The surface covered by this nanobody lay on the plasmid stabilization protein ParE from Pseudomonadaceae, where a strand near the amino terminus ran beside helices bearing a mix of hydrophobic and charged side chains.

The target sequence was: MPSIVLTDKAQSDLDSIHEHYQSAIGAEGADDVISAILETLRQLQRFPGSGRPSVAPDIRELVLTRYPFVAPYRLKHGQLQVLRILHQRTERLQDWSVE

The starting nanobody was: EVQLVESGGGVVQPGGSLRLSCAASGFTFSKYSMYWYRQAAGIERELIASITQFNTTIYVKSVKGRFTISRDNSENTMYLQMNSLRAEDTGLYYCAKLASSRSILGPPPPGAMDYWGQGTLVTVSS

Structure prediction before any mutation:
Amino acid sequence: MPSIVLTDKAQSDLDSIHEHYQSAIGAEGADDVISAILETLRQLQRFPGSGRPSVAPDIRELVLTRYPFVAPYRLKHGQLQVLRILHQRTERLQDWSVE
Amino acid sequence: EVQLVESGGGVVQPGGSLRLSCAASGFTFSKYSMYWYRQAAGIERELIASITQFNTTIYVKSVKGRFTISRDNSENTMYLQMNSLRAEDTGLYYCAKLASSRSILGPPPPGAMDYWGQGTLVTVSS
Repeated sequence: MPSIVLTDKAQSDLDSIHEHYQSAIGAEGADDVISAILETLRQLQRFPGSGRPSVAPDIRELVLTRYPFVAPYRLKHGQLQVLRILHQRTERLQDWSVE
Repeated sequence: EVQLVESGGGVVQPGGSLRLSCAASGFTFSKYSMYWYRQAAGIERELIASITQFNTTIYVKSVKGRFTISRDNSENTMYLQMNSLRAEDTGLYYCAKLASSRSILGPPPPGAMDYWGQGTLVTVSS
């Protein structure tokens, strides 16, 4: 099964999400949110095509339903590269945006 | 200078337990995912478990349910609790990390790790 690699931007997105929830619901709750996000991303190893197609070629988007995030990803060099982890409110930025 | 030092290896009977430690220095430990690998004689190192800076844990099938990875950021130390040990668990055990703070979930590609410890030997024999 392919590995899942978070890009530097996706890792930075996770750090920001953690900081946000730490302020809102405390450190333990923030860890729980991050764990749920990462477990959902790990499902891509079994079902790499489960995300919806993006307008950008070779990019798919995994919609995370428990928390309001979208994760654009691609399969490249035998790896599932998670490009971003975006709050759904920010998802309405352009379909054509580069990462 | 990044340093990773494993300890806790030894000789144990099948069914026994060992607890390995990886003492880390030279970087902000709490910001990095950490990885345990093992190497049997004549075989390439293989990932067995990993833990993110957010305590999300990942195990390969052969150790899931028997091994527990953990970390203590206040001690800059990662641990591997190994229970129900089998002869096939014999090998050198290494901790490893990437140069960057990014995470790899699942089996990393060959050559992915940038820093390695020297290894600690685990021998499971009767």

All structures and outcomes here were predicted by a model, not measured, and real binding may differ.

From the binder's CDR2 loop, Phe54 rested against the target's Leu14, His18 and Ile34. In CDR3, Ser103 and Leu105 made backbone hydrogen bonds to the target's Leu6 and Ile4, respectively. Each candidate carried swaps in the binder and was compared with the template, the best design up to that point.

The first candidate combined R102T and P107Y in CDR3. Arg102 had leaned on the target's Val5, while Pro107 had grazed Met1, Ser3 and Gln45. It ranked lower. No reliable binding arrangement emerged, so there were no new contacts to explain why.

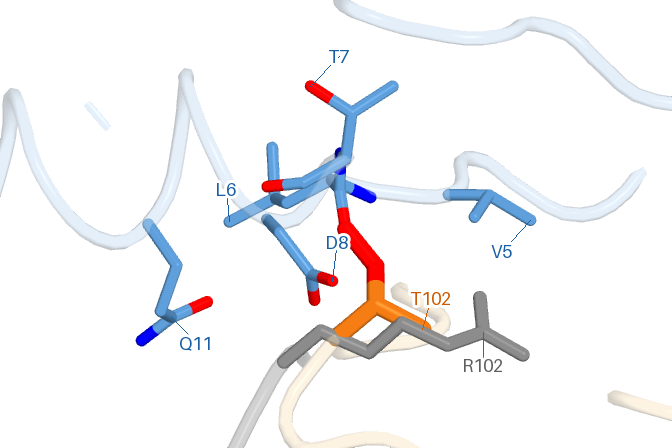
R102T is shown near target residues Val5 to Asp8 and Gln11, with the old side chain gray, the new one orange and the target's residues blue. Dashes in these pictures mark polar contacts in a single prediction; the discussion ignores those that don't recur across predictions.

Next came T56A and I104L. In CDR2, Thr56 had hydrogen-bonded to the target's Ser35 and touched Leu38; in CDR3, Ile104 had lain against the target's Val5. The pair was predicted to be damaging and left the complex uncertain. Alanine lacks threonine's hydroxyl, which may have contributed.

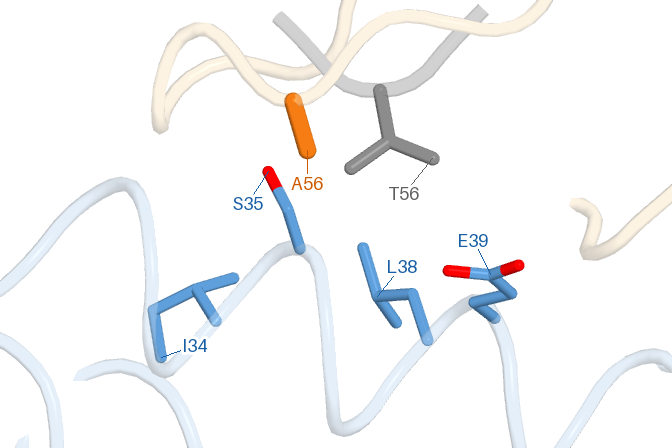
T56A is shown with the target's Ile34, Ser35, Leu38 and Glu39.

S100K and L105I both altered CDR3. Ser100 had brushed the target's Asp8, and Leu105 had nestled among its Ile4, Leu6 and Arg42. These swaps were expected to hurt. The binder could not be placed with confidence; perhaps isoleucine, branching closer to the backbone, fitted less well.

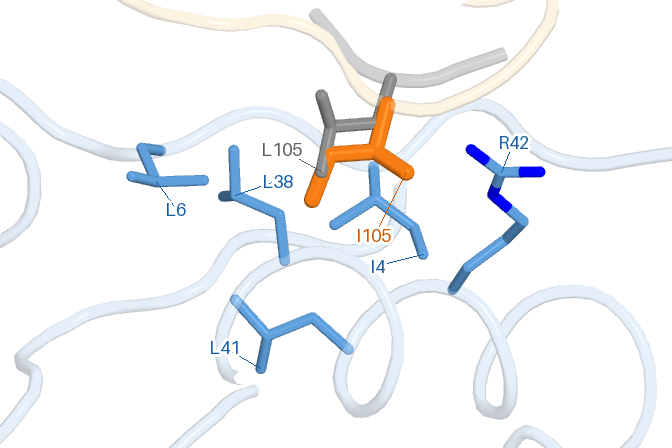
L105I appears among the target's Ile4, Leu6, Leu38, Leu41 and Arg42.

Another candidate joined T56R, at the threonine facing the target's Ser35 and Leu38, with R102L, at the arginine on its Val5. It ranked below the template, with no dependable pose. A long arginine at 56 might have crowded the target helix.

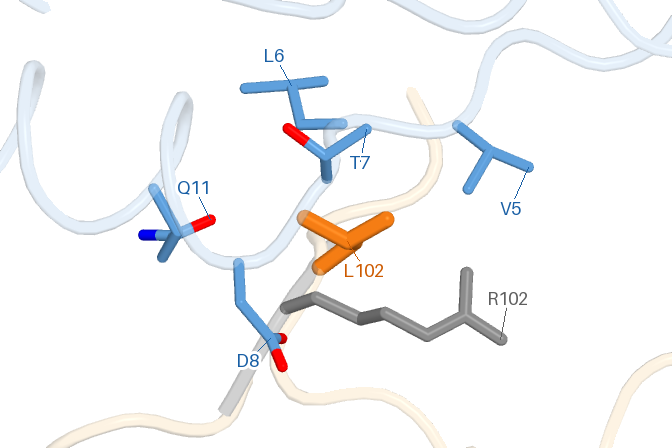
R102L is drawn beside the target's Val5, Asp8 and Gln11.

R102L was then paired with P108Q, replacing that same arginine and a CDR3 proline that had skimmed the target's Ser3. The prediction was again of damage, and the structure was too uncertain to suggest a cause.

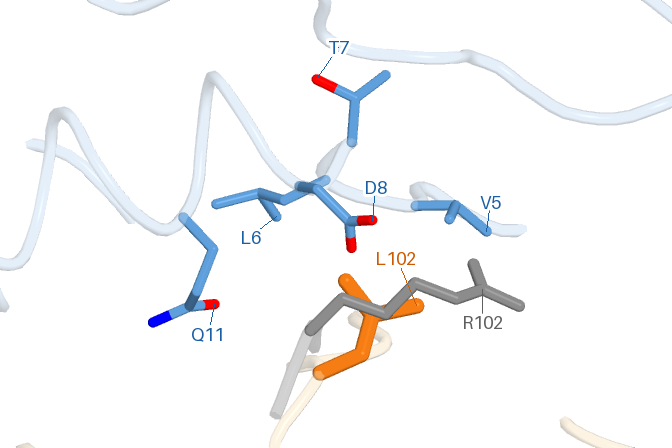
R102L is shown against target residues Val5 to Asp8 and Gln11.

T57I and I104P changed a CDR2 threonine just within reach of the target's Arg42 and the isoleucine on its Val5. Together they were expected to hurt, and no clear pose resulted. Proline restricts the backbone and may have distorted the segment paired with the target strand.

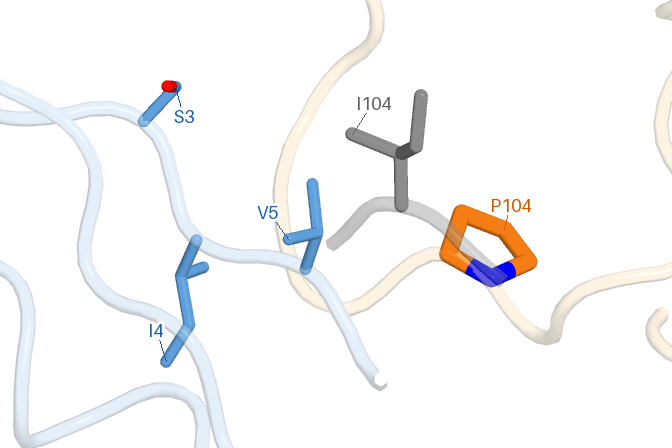
I104P lies alongside the target's Ser3, Ile4 and Val5.

T57N and R102S put small polar residues where the binder had grazed the target's Arg42 and rested on Val5. This candidate ranked lower too. Its doubtful placement offered no explanation, and the starting design remained the template.

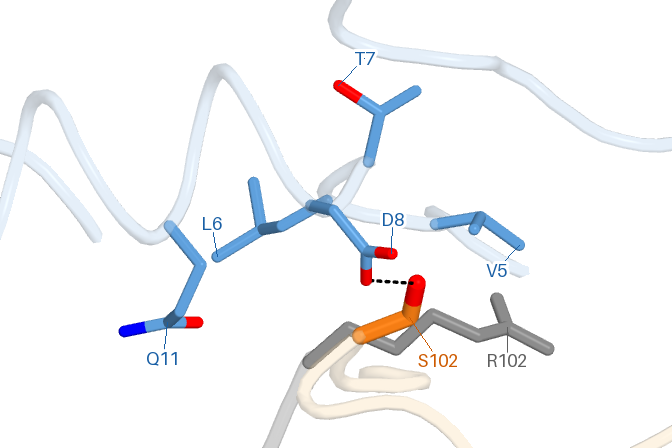
R102S appears with the target's Val5, Asp8 and Gln11.

I58E and S101R introduced a charge into each loop. Ile58 had pressed against the target's Arg42, and Ser101 had scarcely reached Gln11. The candidate ranked far higher and became the template. Glu58 formed a salt bridge with the target's Arg42, while Arg101 formed one with Asp15 and a backbone hydrogen bond to Asp8. The binder's Gln53 gained hydrogen bonds to the target's Gln11 and Asp15, and Arg102 a backbone bond to Asp8, although binder residues 104 and 105 lost some packing. Matching charges on two target helices probably drove the gain, but the swaps' shares could not be separated.

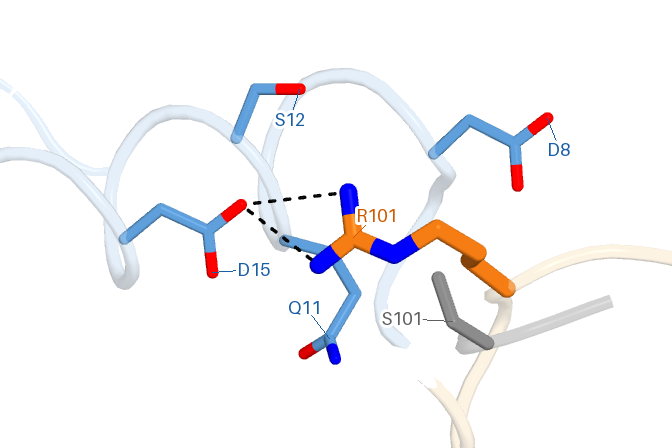
S101R is shown with the target's Asp8, Gln11, Ser12 and Asp15.

On this template, T56Q and R101F replaced the threonine on the target's Leu38 and the arginine bonded to its Asp8 and Asp15. They were predicted to be severely damaging, and a trustworthy pose was lacking. Phenylalanine could not preserve the salt bridge, a plausible part of the loss.

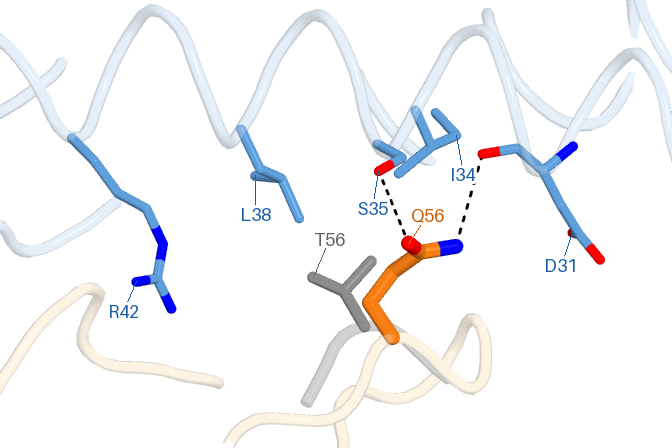
T56Q sits near the target's Ser35, Leu38 and Arg42.

E58V and R101L placed hydrophobic side chains at the positions paired with the target's Arg42 and Asp15. The result ranked far lower. Its pose was unresolved, but removing both charges ruled out both salt bridges, supporting the idea that at least one mattered.

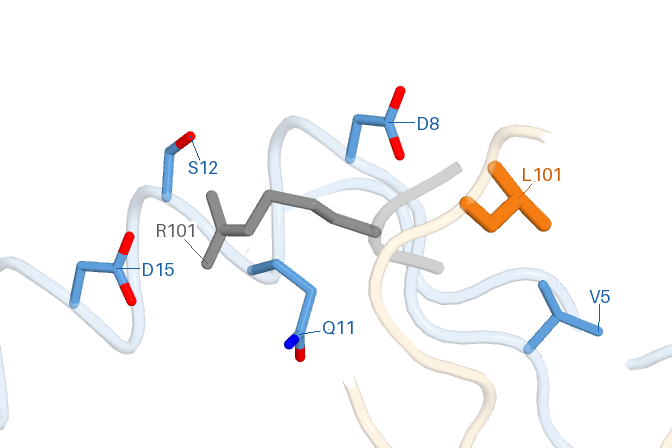
R101L, laid onto the template's pose, is shown near the target's Asp8, Gln11 and Asp15.

F54M and I104M followed. Phe54 had covered the target's Leu14, Asp15, His18 and Ile34, whereas Ile104 by now only skirted target residues Ser3 to Val5. The methionines were expected to hurt badly. No convincing complex emerged; a flexible chain may have been a poor substitute for the broad ring at 54.

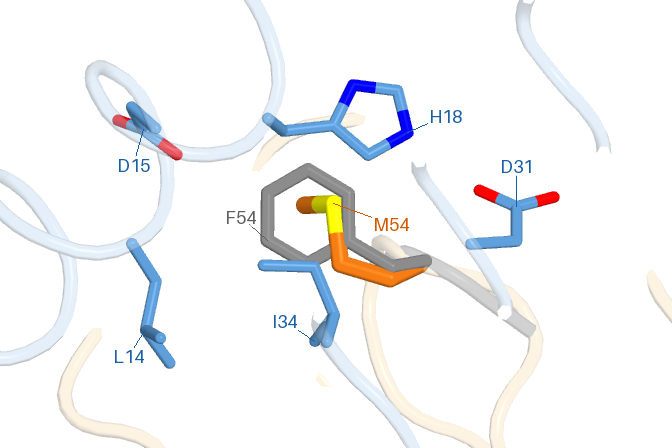
F54M, laid onto the template's pose, appears among the target's Leu14, Asp15, His18 and Ile34.

Then came S100T and R102G. Ser100 had lightly touched the target's Asp8; Arg102 had lain over its Val5 and Thr7 and made a backbone hydrogen bond to Asp8. The candidate ranked lower. Thr100 kept the faint contact and Gly102 the bond, but the packing at 102 vanished, while the binder's Glu58 settled against the target's Arg42. The missing side chain, or glycine's flexibility, was a likely cost.

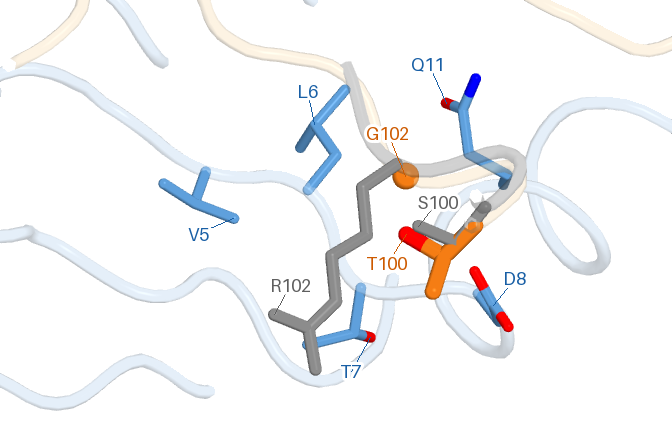
R102G and S100T are drawn with target residues Val5 to Asp8 and Gln11.

T57Y and S100R enlarged two residues with only glancing contacts, to the target's Arg42 and Asp8 respectively. The combination was predicted to be highly damaging. Tyr57 stayed peripheral, Arg100 packed against the target's Asp8 in a salt bridge, and the binder's Thr56 gained contact with the target's Ser35. However, the binder's Arg102 lost its backbone bond to Asp8. The new bridge may have disturbed the loop, though the contacts hardly explained so large a drop.

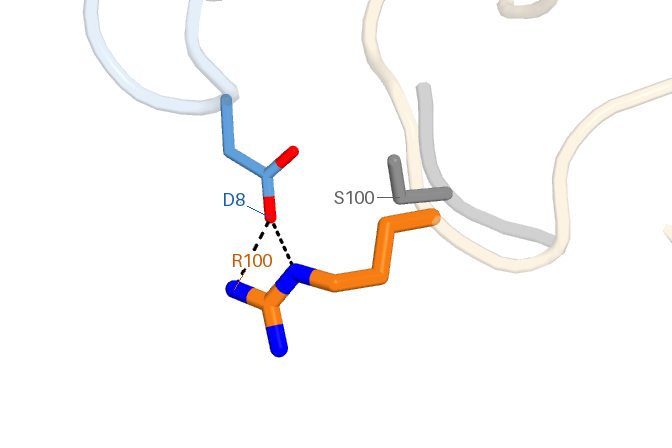
S100R is shown beside the target's Asp8.

F54Y and S103I altered the ring lying on the target's Leu14, Asp15, His18 and Ile34, and the serine bonded to its Leu6 and Gln11. These swaps were expected to help, and both entered the template. Tyr54 kept most of the ring's packing and added hydrogen bonds to the target's Gln11 and Asp15. Ile103 retained the backbone bond to the target's Leu6 and leaned on Gln11. The binder's Asn55 gained a hydrogen bond to the target's Asp31, and binder residues 104 and 105 recovered packing, while 53, 101 and 102 each lost a contact. Tyrosine's hydroxyl plausibly suited the polar rim of this hydrophobic patch, although Ile103 may also have contributed.

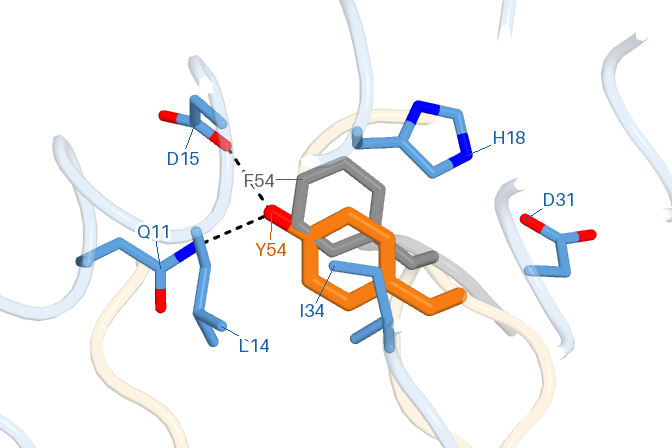
F54Y appears with the target's Gln11, Leu14, Asp15, His18 and Ile34.

The next candidate carried L98R and R102T. Leu98, in CDR3, had made no lasting target contact, while Arg102 now touched the target's Leu6 and formed a salt bridge with Asp8. Predicted to be advantageous, the pair was carried forward. Arg98 also lacked a steady contact, but Thr102 fitted against the target's Leu6, Asp8 and Gln11, and the binder's Ile103 traded packing on Gln11 for a backbone hydrogen bond. Compact threonine may have seated the loop better, or Arg98 may have acted indirectly. R102T had ranked lower alongside P107Y in the starting design, so its partner or surroundings evidently mattered.

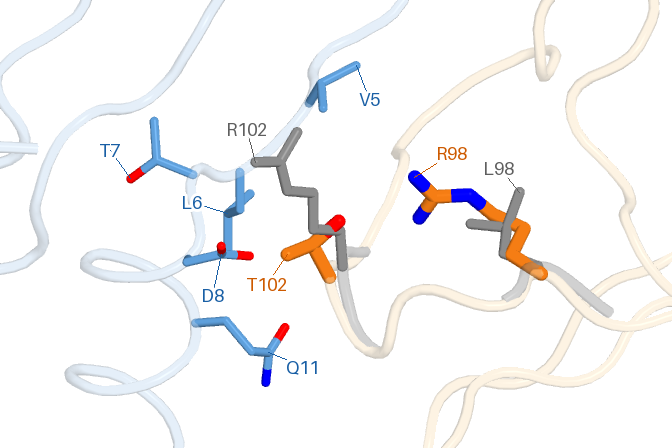
R102T and L98R are shown with target residues Val5 to Asp8 and Gln11.

T57Y and P107L changed residues that had brushed the target, the threonine at Arg42 and the proline at Ser3 and Gln45. This candidate ranked below the template. Neither new side chain held a contact, and the binder's Asn55 lost its bond to the target's Asp31, although Thr56 gained packing on the target's Ser35. Removing proline may have loosened CDR3, or tyrosine may have shifted CDR2.

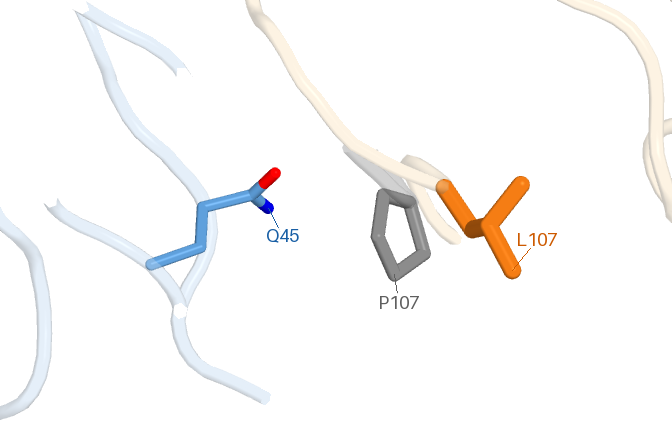
P107L is drawn with the target's Gln45.

The best design overall therefore carried F54Y, I58E, L98R, S101R, R102T and S103I. It ranked far higher than the start, with a confidently predicted interface.

Its sequence was: EVQLVESGGGVVQPGGSLRLSCAASGFTFSKYSMYWYRQAAGIERELIASITQYNTTEYVKSVKGRFTISRDNSENTMYLQMNSLRAEDTGLYYCAKRASRTIILGPPPPGAMDYWGQGTLVTVSS

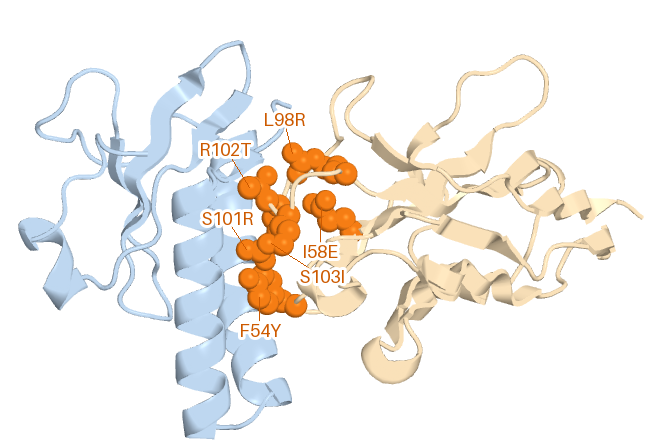
The whole final complex is shown with the target pale blue, the binder pale orange and side chains that differ from the start as orange spheres.

For this target, the predictions favored complementary charges: a glutamate at binder position 58 facing the target's Arg42, and an arginine at 101 facing Asp15. They favored an aromatic ring at 54 over the target's Leu14, His18 and Ile34, with tyrosine also reaching Gln11 and Asp15. Small polar residues at 55 and 56 bonded to the target's Asp31 and Ser35. Along the target strand, the preferred binder had threonine at 102 and hydrophobic residues from 103 to 105, with backbone bonds to the target's Leu6 and Ile4.

Because swaps came in pairs, the warnings remained tentative. The predictions went against candidates that removed the charges at 58 and 101 or the ring at 54, replaced Thr56, or put glycine at 102 or proline at 104. They also disfavored every candidate altering the lightly engaged binder positions 57, 100, 107 or 108, even one that added a salt bridge.